Researcher: The target is the RNA-binding protein Hfq from Bacillus, perhaps one domain of it, and the binder is a 94-residue minibinder.
Target: MEETKLKVLQKERNRNRNRNRNTVSLQEKLLQEAMQEKKNVTLILLKGFHIKGTIQGYDLYSILIEAEGKQQLVYKHAISTIRF
Starting binder: SKKPVSDEEFASLFSKGQTIHEFIEAYILGGKEVEFVGAGIDFLSLSREEKISRLRDMIRELKELISEFEDPSIAFLAEDLEDAEEVLRELEAQ

Structure prediction before any mutation:
């Protein structure tokens, strides 16, 4: 089975989003910096929940955050504030 | 004739790209312990046939919508569509 086509696509999307952004927003600079430095960040959701953890990846739409071995893919439109 | 996108049109197109992205990520990550937060569609609850039907409709709709514009700000949607078409081919092959 060519199972790896989708897994390759996922890896290429993550790699391309980091490399294809020649003009980066301040938000992206802060996300990239936090991921590289393995900072604990806090995502404050519109519903008031707080999600705390380290950023494992991000793209145009979402942030992958991990705490205590559990991963959450959080869509940016649900986020009110990111505390770095 | 093709035109640039307005702010309202961009927001609508971005939202459709996000829905396709949710579908793609649920498909790729559905076998892992990953919680989806803020997702609009519970893709994991759909049958294979419902997934195929929904994804075909989303791809067709988005392709039709973006064909009316000539604007580099929405060029990223082509990547979402390519990924969606690959997921669709895999679902159809099951």
């Amino acid at each position: 089975m060519e199972e790896t086509k989708l897994k390759v696509l996922q890896k290429e999307r993550n790699r391309n989003r980091n490399r294809n952004r020649n003009t980066v927003s301040l938000q992206e600079k802060l996300l990239q910096e936090a991921m590289q430095e393995k900072k604990n960040v806090t995502l404050i959701l519109l519903k008031g929940f707080h999600i705390k953890g380290t950023i494992q990846g991000y793209d145009l739409y979402s942030i992958l955050i991990e705490a205590e071995g559990k991963q959450q893919l959080v869509y940016k439109h649900a986020i009110s504030t990111i505390r770095f | 004739s093709k035109k640039p996108v307005s702010d309202e049109e961009f927001a609508s197109l971005f939202s459709k790209g996000q829905t396709i992205h949710e579908f793609i990520e649920a498909y790729i990550l559905g076998g892992k312990e990953v919680e989806f937060v803020g997702a609009g569609i519970d893709f994991l609850s759909l049958s294979r046939e419902e997934k195929i039907s929904r994804l075909r409709d989303m791809i067709r709709e988005l392709k039709e919508l973006i064909s009316e514009f000539e604007d580099p700000s929405i060029a990223f949607l082509a990547e979402d569509l390519e990924d969606a078409e690959e997921v669709l081919r895999e679902l159809e092959a099951q």
Where does the binder sit?

Modeller: On a site made from the target's N-terminal helix (L6, L9, R13), strand residues such as D59, L73 and Y75, and a loop holding L60 and Y61. It is greasy and aromatic in the middle, with basic residues along the helix. The binder's first helix supplies F14, Q18, H21, E22 and E25, its strand E35 to V37, and its third helix F76, D80 and D83. Both the structures and the effects discussed here are computed at the interface, not measured.

Researcher: Start with F36N. F36 is on the binder's strand, against the target's L73. What does asparagine do there?

Modeller: It is predicted to diminish binding sharply, so the parent stays as it is. The model finds no placement of N36 it can trust, so there are no new contacts to read. A likely reason is that a polar side chain is a poor partner for leucine.

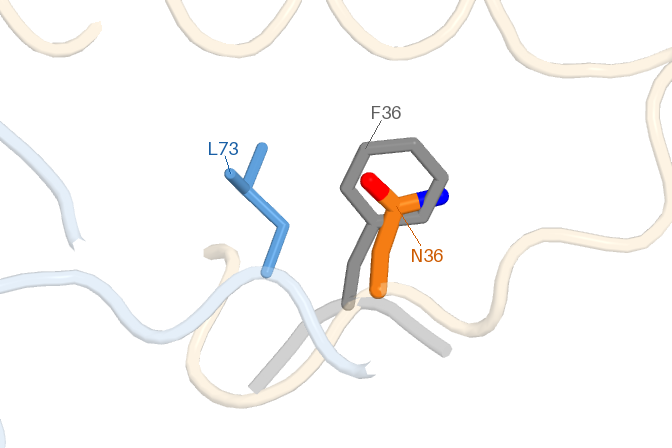
F36N, laid onto the earlier design's pose, with the old side chain gray, the new one orange and the target's L73 blue. Each close-up shows one of several predicted models, with close polar atoms joined by dashes; a bond that most other predictions lack is treated as absent in the text.

Researcher: Next to the strand is G38, whose backbone hydrogen-bonds to the target's H77. What about G38L?

Modeller: This mutation is also predicted to diminish binding sharply, and the parent is kept. Again the variant has no reliable pose. Glycine has no side chain, so leucine's added bulk may be hard to fit.

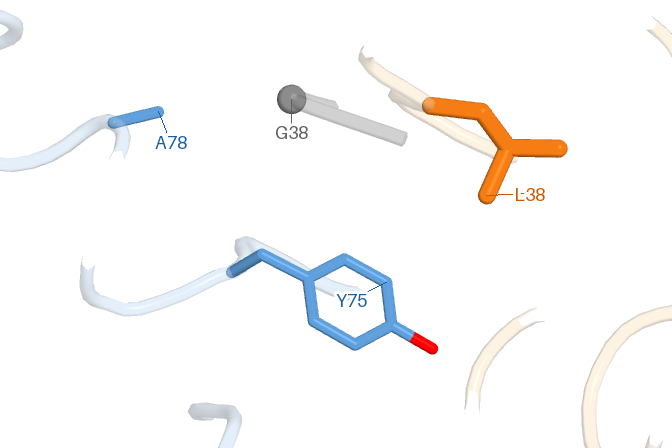
G38L, laid onto the earlier design's pose, near the target's Y75 and A78.

Researcher: H21, on the first helix, hydrogen-bonds to the target's D59 and Y75 and also packs against Y61. Does H21F keep enough of that?

Modeller: Apparently not: a large predicted loss of binding, with no dependable pose, leaves the parent in place. Phenylalanine is still aromatic but cannot form the side-chain hydrogen bonds that histidine can, which probably matters beside D59.

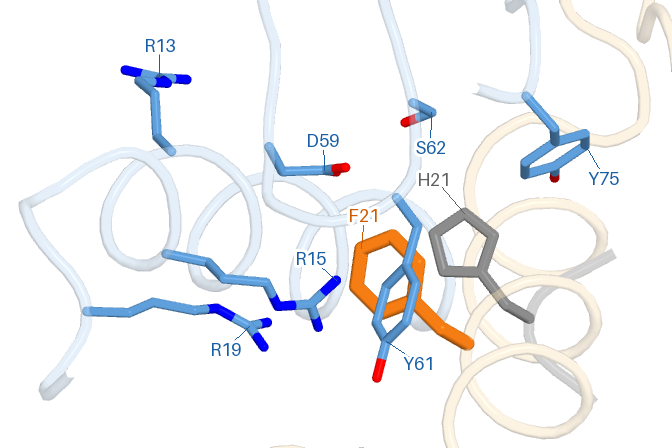
H21F, with the target's R13, R15, R19, D59, Y61, S62 and Y75.

Researcher: One residue along, E22 packs on the target's Y75. E22D keeps the charge and shortens the side chain. Is that tolerated?

Modeller: The variant is predicted to bind far more weakly, and the parent is unchanged. The model cannot place D22 with confidence. The shorter side chain perhaps reaches Y75 less well.

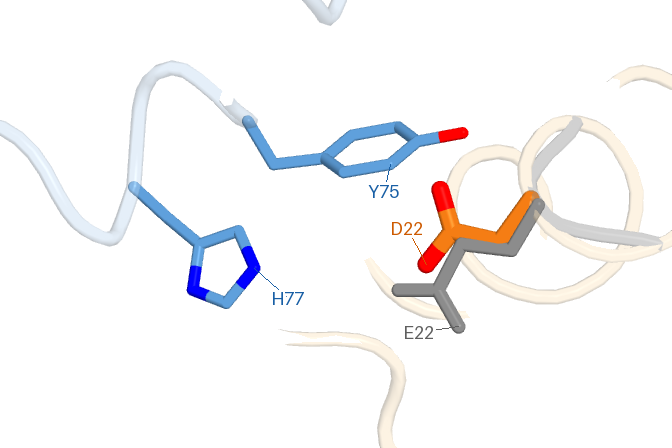
E22D, laid onto the earlier design's pose, near the target's Y75 and H77.

Researcher: G17 only grazes the target's Y61. Could G17R make more of that spot?

Modeller: It is predicted to diminish binding sharply, so G17 remains in the parent. No trustworthy pose emerges here either. A long side chain may simply be too big where glycine sits.

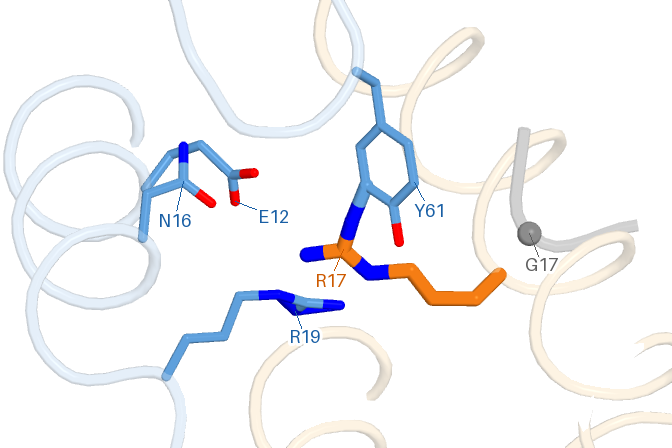
G17R, with the target's E12, N16, R19 and Y61.

Researcher: Now three mutations together: E22M, V37I and E79D. E22 packs on the target's Y75; V37 packs on I51 and V74 and pairs backbone to backbone with L73 and Y75; E79, on the third helix, has no steady contact.

Modeller: Together they are predicted to boost binding, and all three enter the parent. M22 still packs on Y75, I37 keeps every contact of V37, and D79 lightly touches the target's R17. The contacts hardly change, so they don't explain the gain, and no single mutation can claim it.

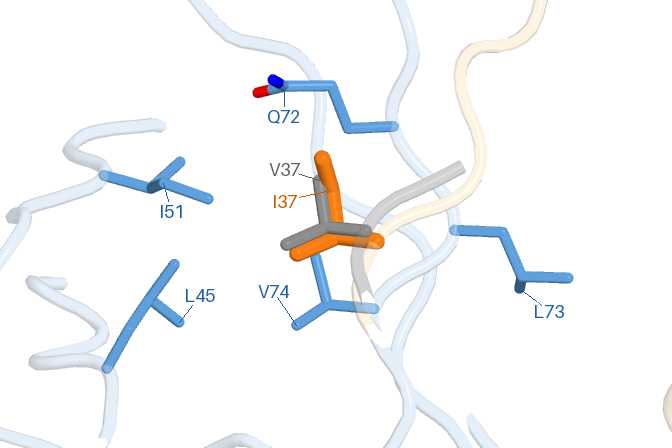
V37I, with the target's L45, I51, Q72, L73 and V74.

Researcher: In this parent, E25 packs on the target's L73 but lies near D59, which is also negative. Does E25L relieve that?

Modeller: The variant is predicted to diminish binding, plainly though not drastically, and E25 stays. L25 packs on the target's L9 and L73, and the pose shifts: the binder's I28 now packs on K5, and D79 forms a salt bridge with R15. Giving up a negative charge near the arginine-rich helix may cost more than the extra greasy contact returns.

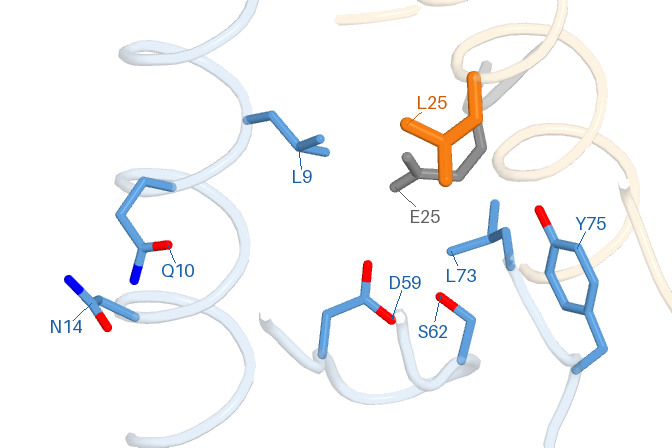
E25L, with the target's L9, Q10, N14, D59, S62, L73 and Y75.

Researcher: Another trio: G17F, E86R and E90K. All three parent residues make only faint contacts, G17 with the target's Y61, E86 with L9 and E90 with L6.

Modeller: Binding is predicted to drop sharply, and the parent carries on without them. F17 does pack on Y61, but R86 and K90 hold nothing steadily. The pose moves, and the binder's Q18 loses Y75 while D80 loses Y61. Placing positive charges by a basic helix is a plausible problem, though the shares of the three mutations can't be separated.

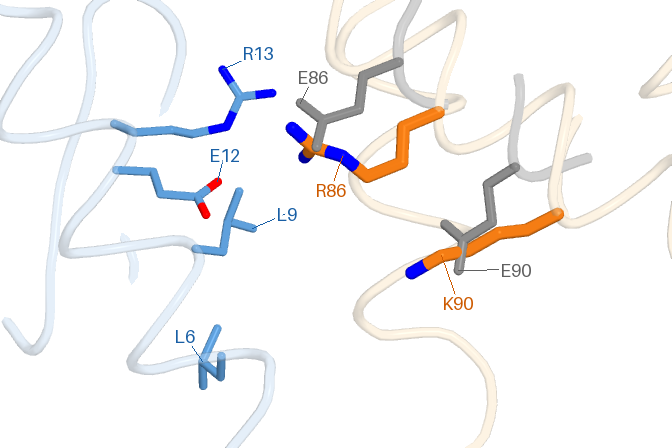
E86R and E90K, with the target's L6, L9, E12 and R13.

Researcher: D80, on the third helix, has a salt bridge with the target's R17 and a hydrogen bond to Y61. What does the longer acid do in D80E?

Modeller: Predicted binding is about the same, so the parent keeps D80. E80 only grazes Y61, but the backbones of the binder's F14 and Q18 now hydrogen-bond to Y61, and F76 packs on it. Those gains perhaps offset the loss.

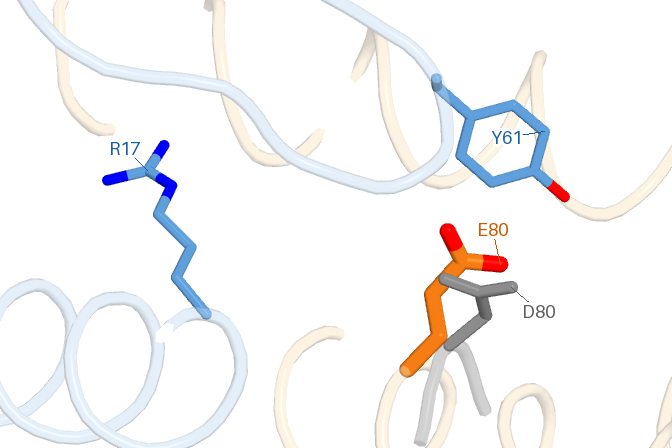
D80E, with the target's R17 and Y61.

Researcher: Back to position 25, where E25 packs on the target's L73 near D59. How does E25I compare?

Modeller: It is predicted to diminish binding, again by a plain margin, and the parent holds. I25 still packs on L73, and in a shifted pose the binder's I28 reaches V8. As with leucine, the missing negative charge is a reasonable suspect.

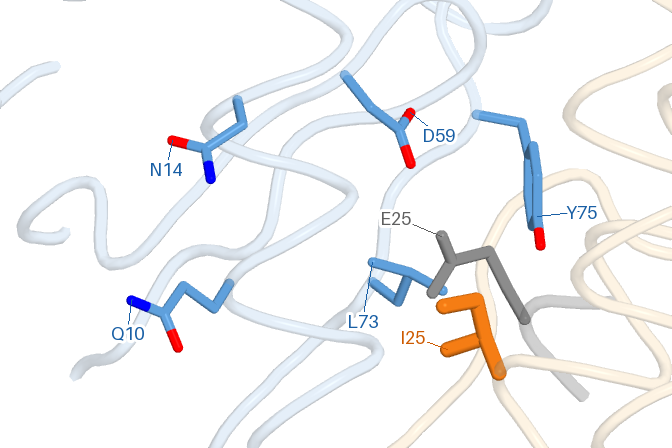
E25I, with the target's Q10, N14, D59, L73 and Y75.

Researcher: Then G17L, H21W and E35N together. G17 grazes the target's Y61, H21 hydrogen-bonds to D59 and Y75, and E35 pairs through its backbone with Q71 and L73 and hydrogen-bonds to Q72.

Modeller: This variant is predicted to lose a great deal of binding, and none of it is carried forward. The model gives no pose worth reading. Bulk at 17 and the loss of histidine at 21 may both hurt, but the trio doesn't show which mutation matters.

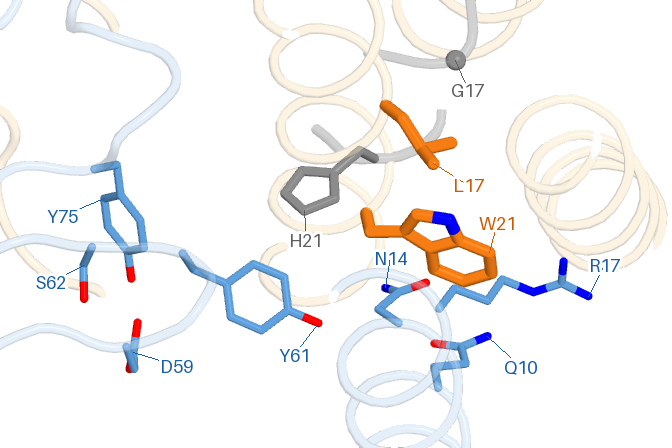
H21W and G17L, with the target's Q10, N14, R17, D59, Y61, S62 and Y75.

Researcher: E33 sits in the loop before the strand and just brushes the target's Q71. And E33L?

Modeller: It is predicted to diminish binding sharply, so E33 stays. L33 brushes Q71 just as E33 does, so the contacts offer no explanation.

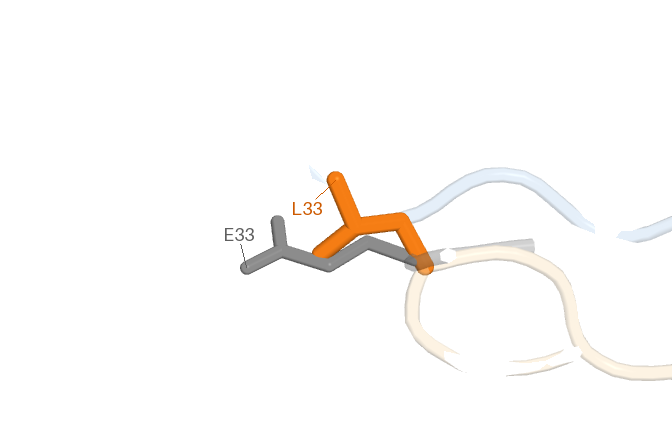
E33L, where no target residue is close enough to be drawn.

Researcher: Next, Q18Y with L29A and K32R. Q18 packs on the target's Y61, Y75 and H77, while L29 faintly touches L73 and K32 faintly touches E3.

Modeller: The set is predicted to diminish binding moderately, and the parent is untouched. Y18 keeps all three partners and adds a hydrogen bond to the backbone of H77, but A29 and R32 lose their faint contacts and the pose shifts. Tyrosine's size might be a strain, though the trial can't isolate it.

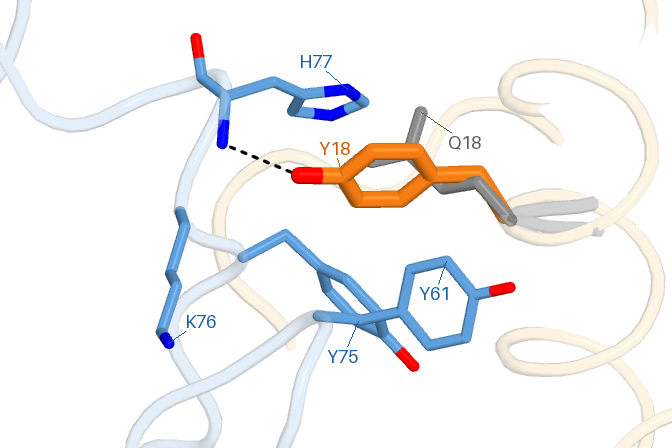
Q18Y, with the old binder laid onto the new pose, near the target's Y61, Y75, K76 and H77.

Researcher: A39 follows G38 and packs on the target's Y75. What does A39M change?

Modeller: It is predicted to boost binding, and M39 joins the parent. Oddly, M39 touches Y75 only lightly in this model, so the contacts don't account for the gain.

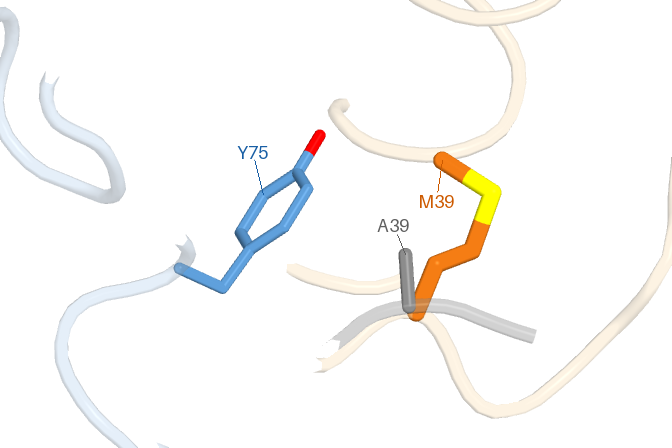
A39M, beside the target's Y75.

Researcher: Position 18 again, by itself: Q18L. In this parent Q18 packs on the target's Y61 and H77 and hydrogen-bonds to H77.

Modeller: The mutation is predicted to boost binding, and L18 becomes part of the parent. The hydrogen bond goes, but L18 packs on Y61, Y75 and H77. A nonpolar side chain of modest size probably suits this aromatic patch.

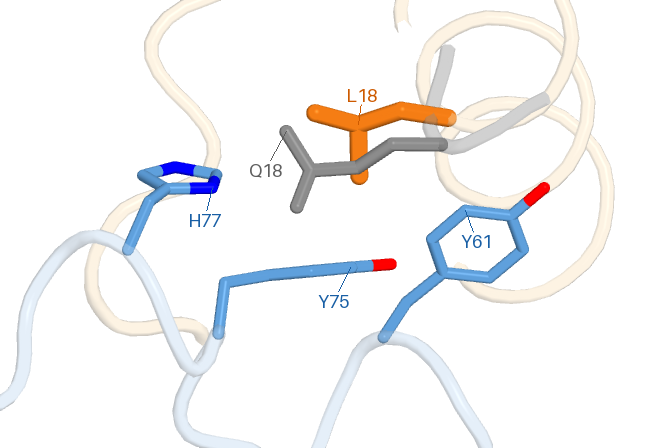
Q18L, with the target's Y61, Y75 and H77.

Researcher: And F14K, I28E and E33D together? F14 packs on the target's L60 and Y61, I28 lightly touches L6 and Q10, and E33 brushes Q71.

Modeller: Predicted binding falls sharply, and the parent remains. K14 keeps Y61 but loses L60, E28 has no steady contact, and D33 still brushes Q71. Charged side chains probably suit these greasy spots poorly, though the blame can't be divided.

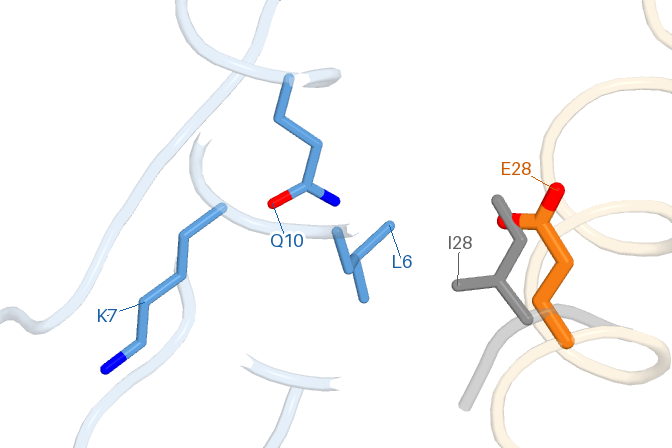
I28E, with the target's L6, K7 and Q10.

Researcher: So which design is the best overall?

Modeller: The parent as it now stands, with Q18L, E22M, V37I, A39M and E79D. It is predicted to bind far better than the starting design.
Best design: SKKPVSDEEFASLFSKGLTIHMFIEAYILGGKEVEFIGMGIDFLSLSREEKISRLRDMIRELKELISEFEDPSIAFLADDLEDAEEVLRELEAQ

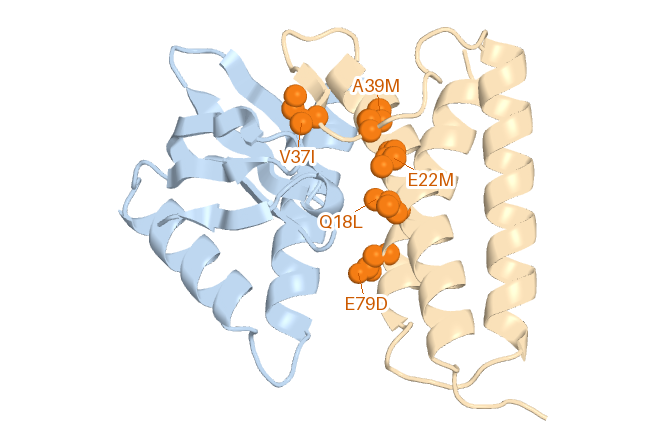
The whole complex, target pale blue and binder pale orange, with the side chains that differ from the start as orange spheres.

Researcher: What does this target want from a binder?

Modeller: The predictions favor a greasy, aromatic-friendly core with acids around it. F14 and F76 cover the target's L60, and F36 covers L73, where a polar asparagine fares badly. Position 18 favors leucine over glutamine; tyrosine was only seen in a losing set. H21 should stay histidine, since phenylalanine alone loses badly and tryptophan appears in a failed trio.

At 22, aspartate is poor, while methionine belongs to a winning set, as does isoleucine at 37, so their own shares are unknown. Methionine at 39 is favored without a clear reason.

Glycine looks best kept at 17 and 38: arginine at 17 and leucine at 38 each fail alone. On the acidic side, E25 outdoes leucine and isoleucine, D80 can be aspartate or glutamate, and D83 pairs with the target's R13. Avoid leucine at 33, and be wary of positive charge at 86 and 90, which was tested only alongside G17F. Whether any of these designs really binds is still unknown.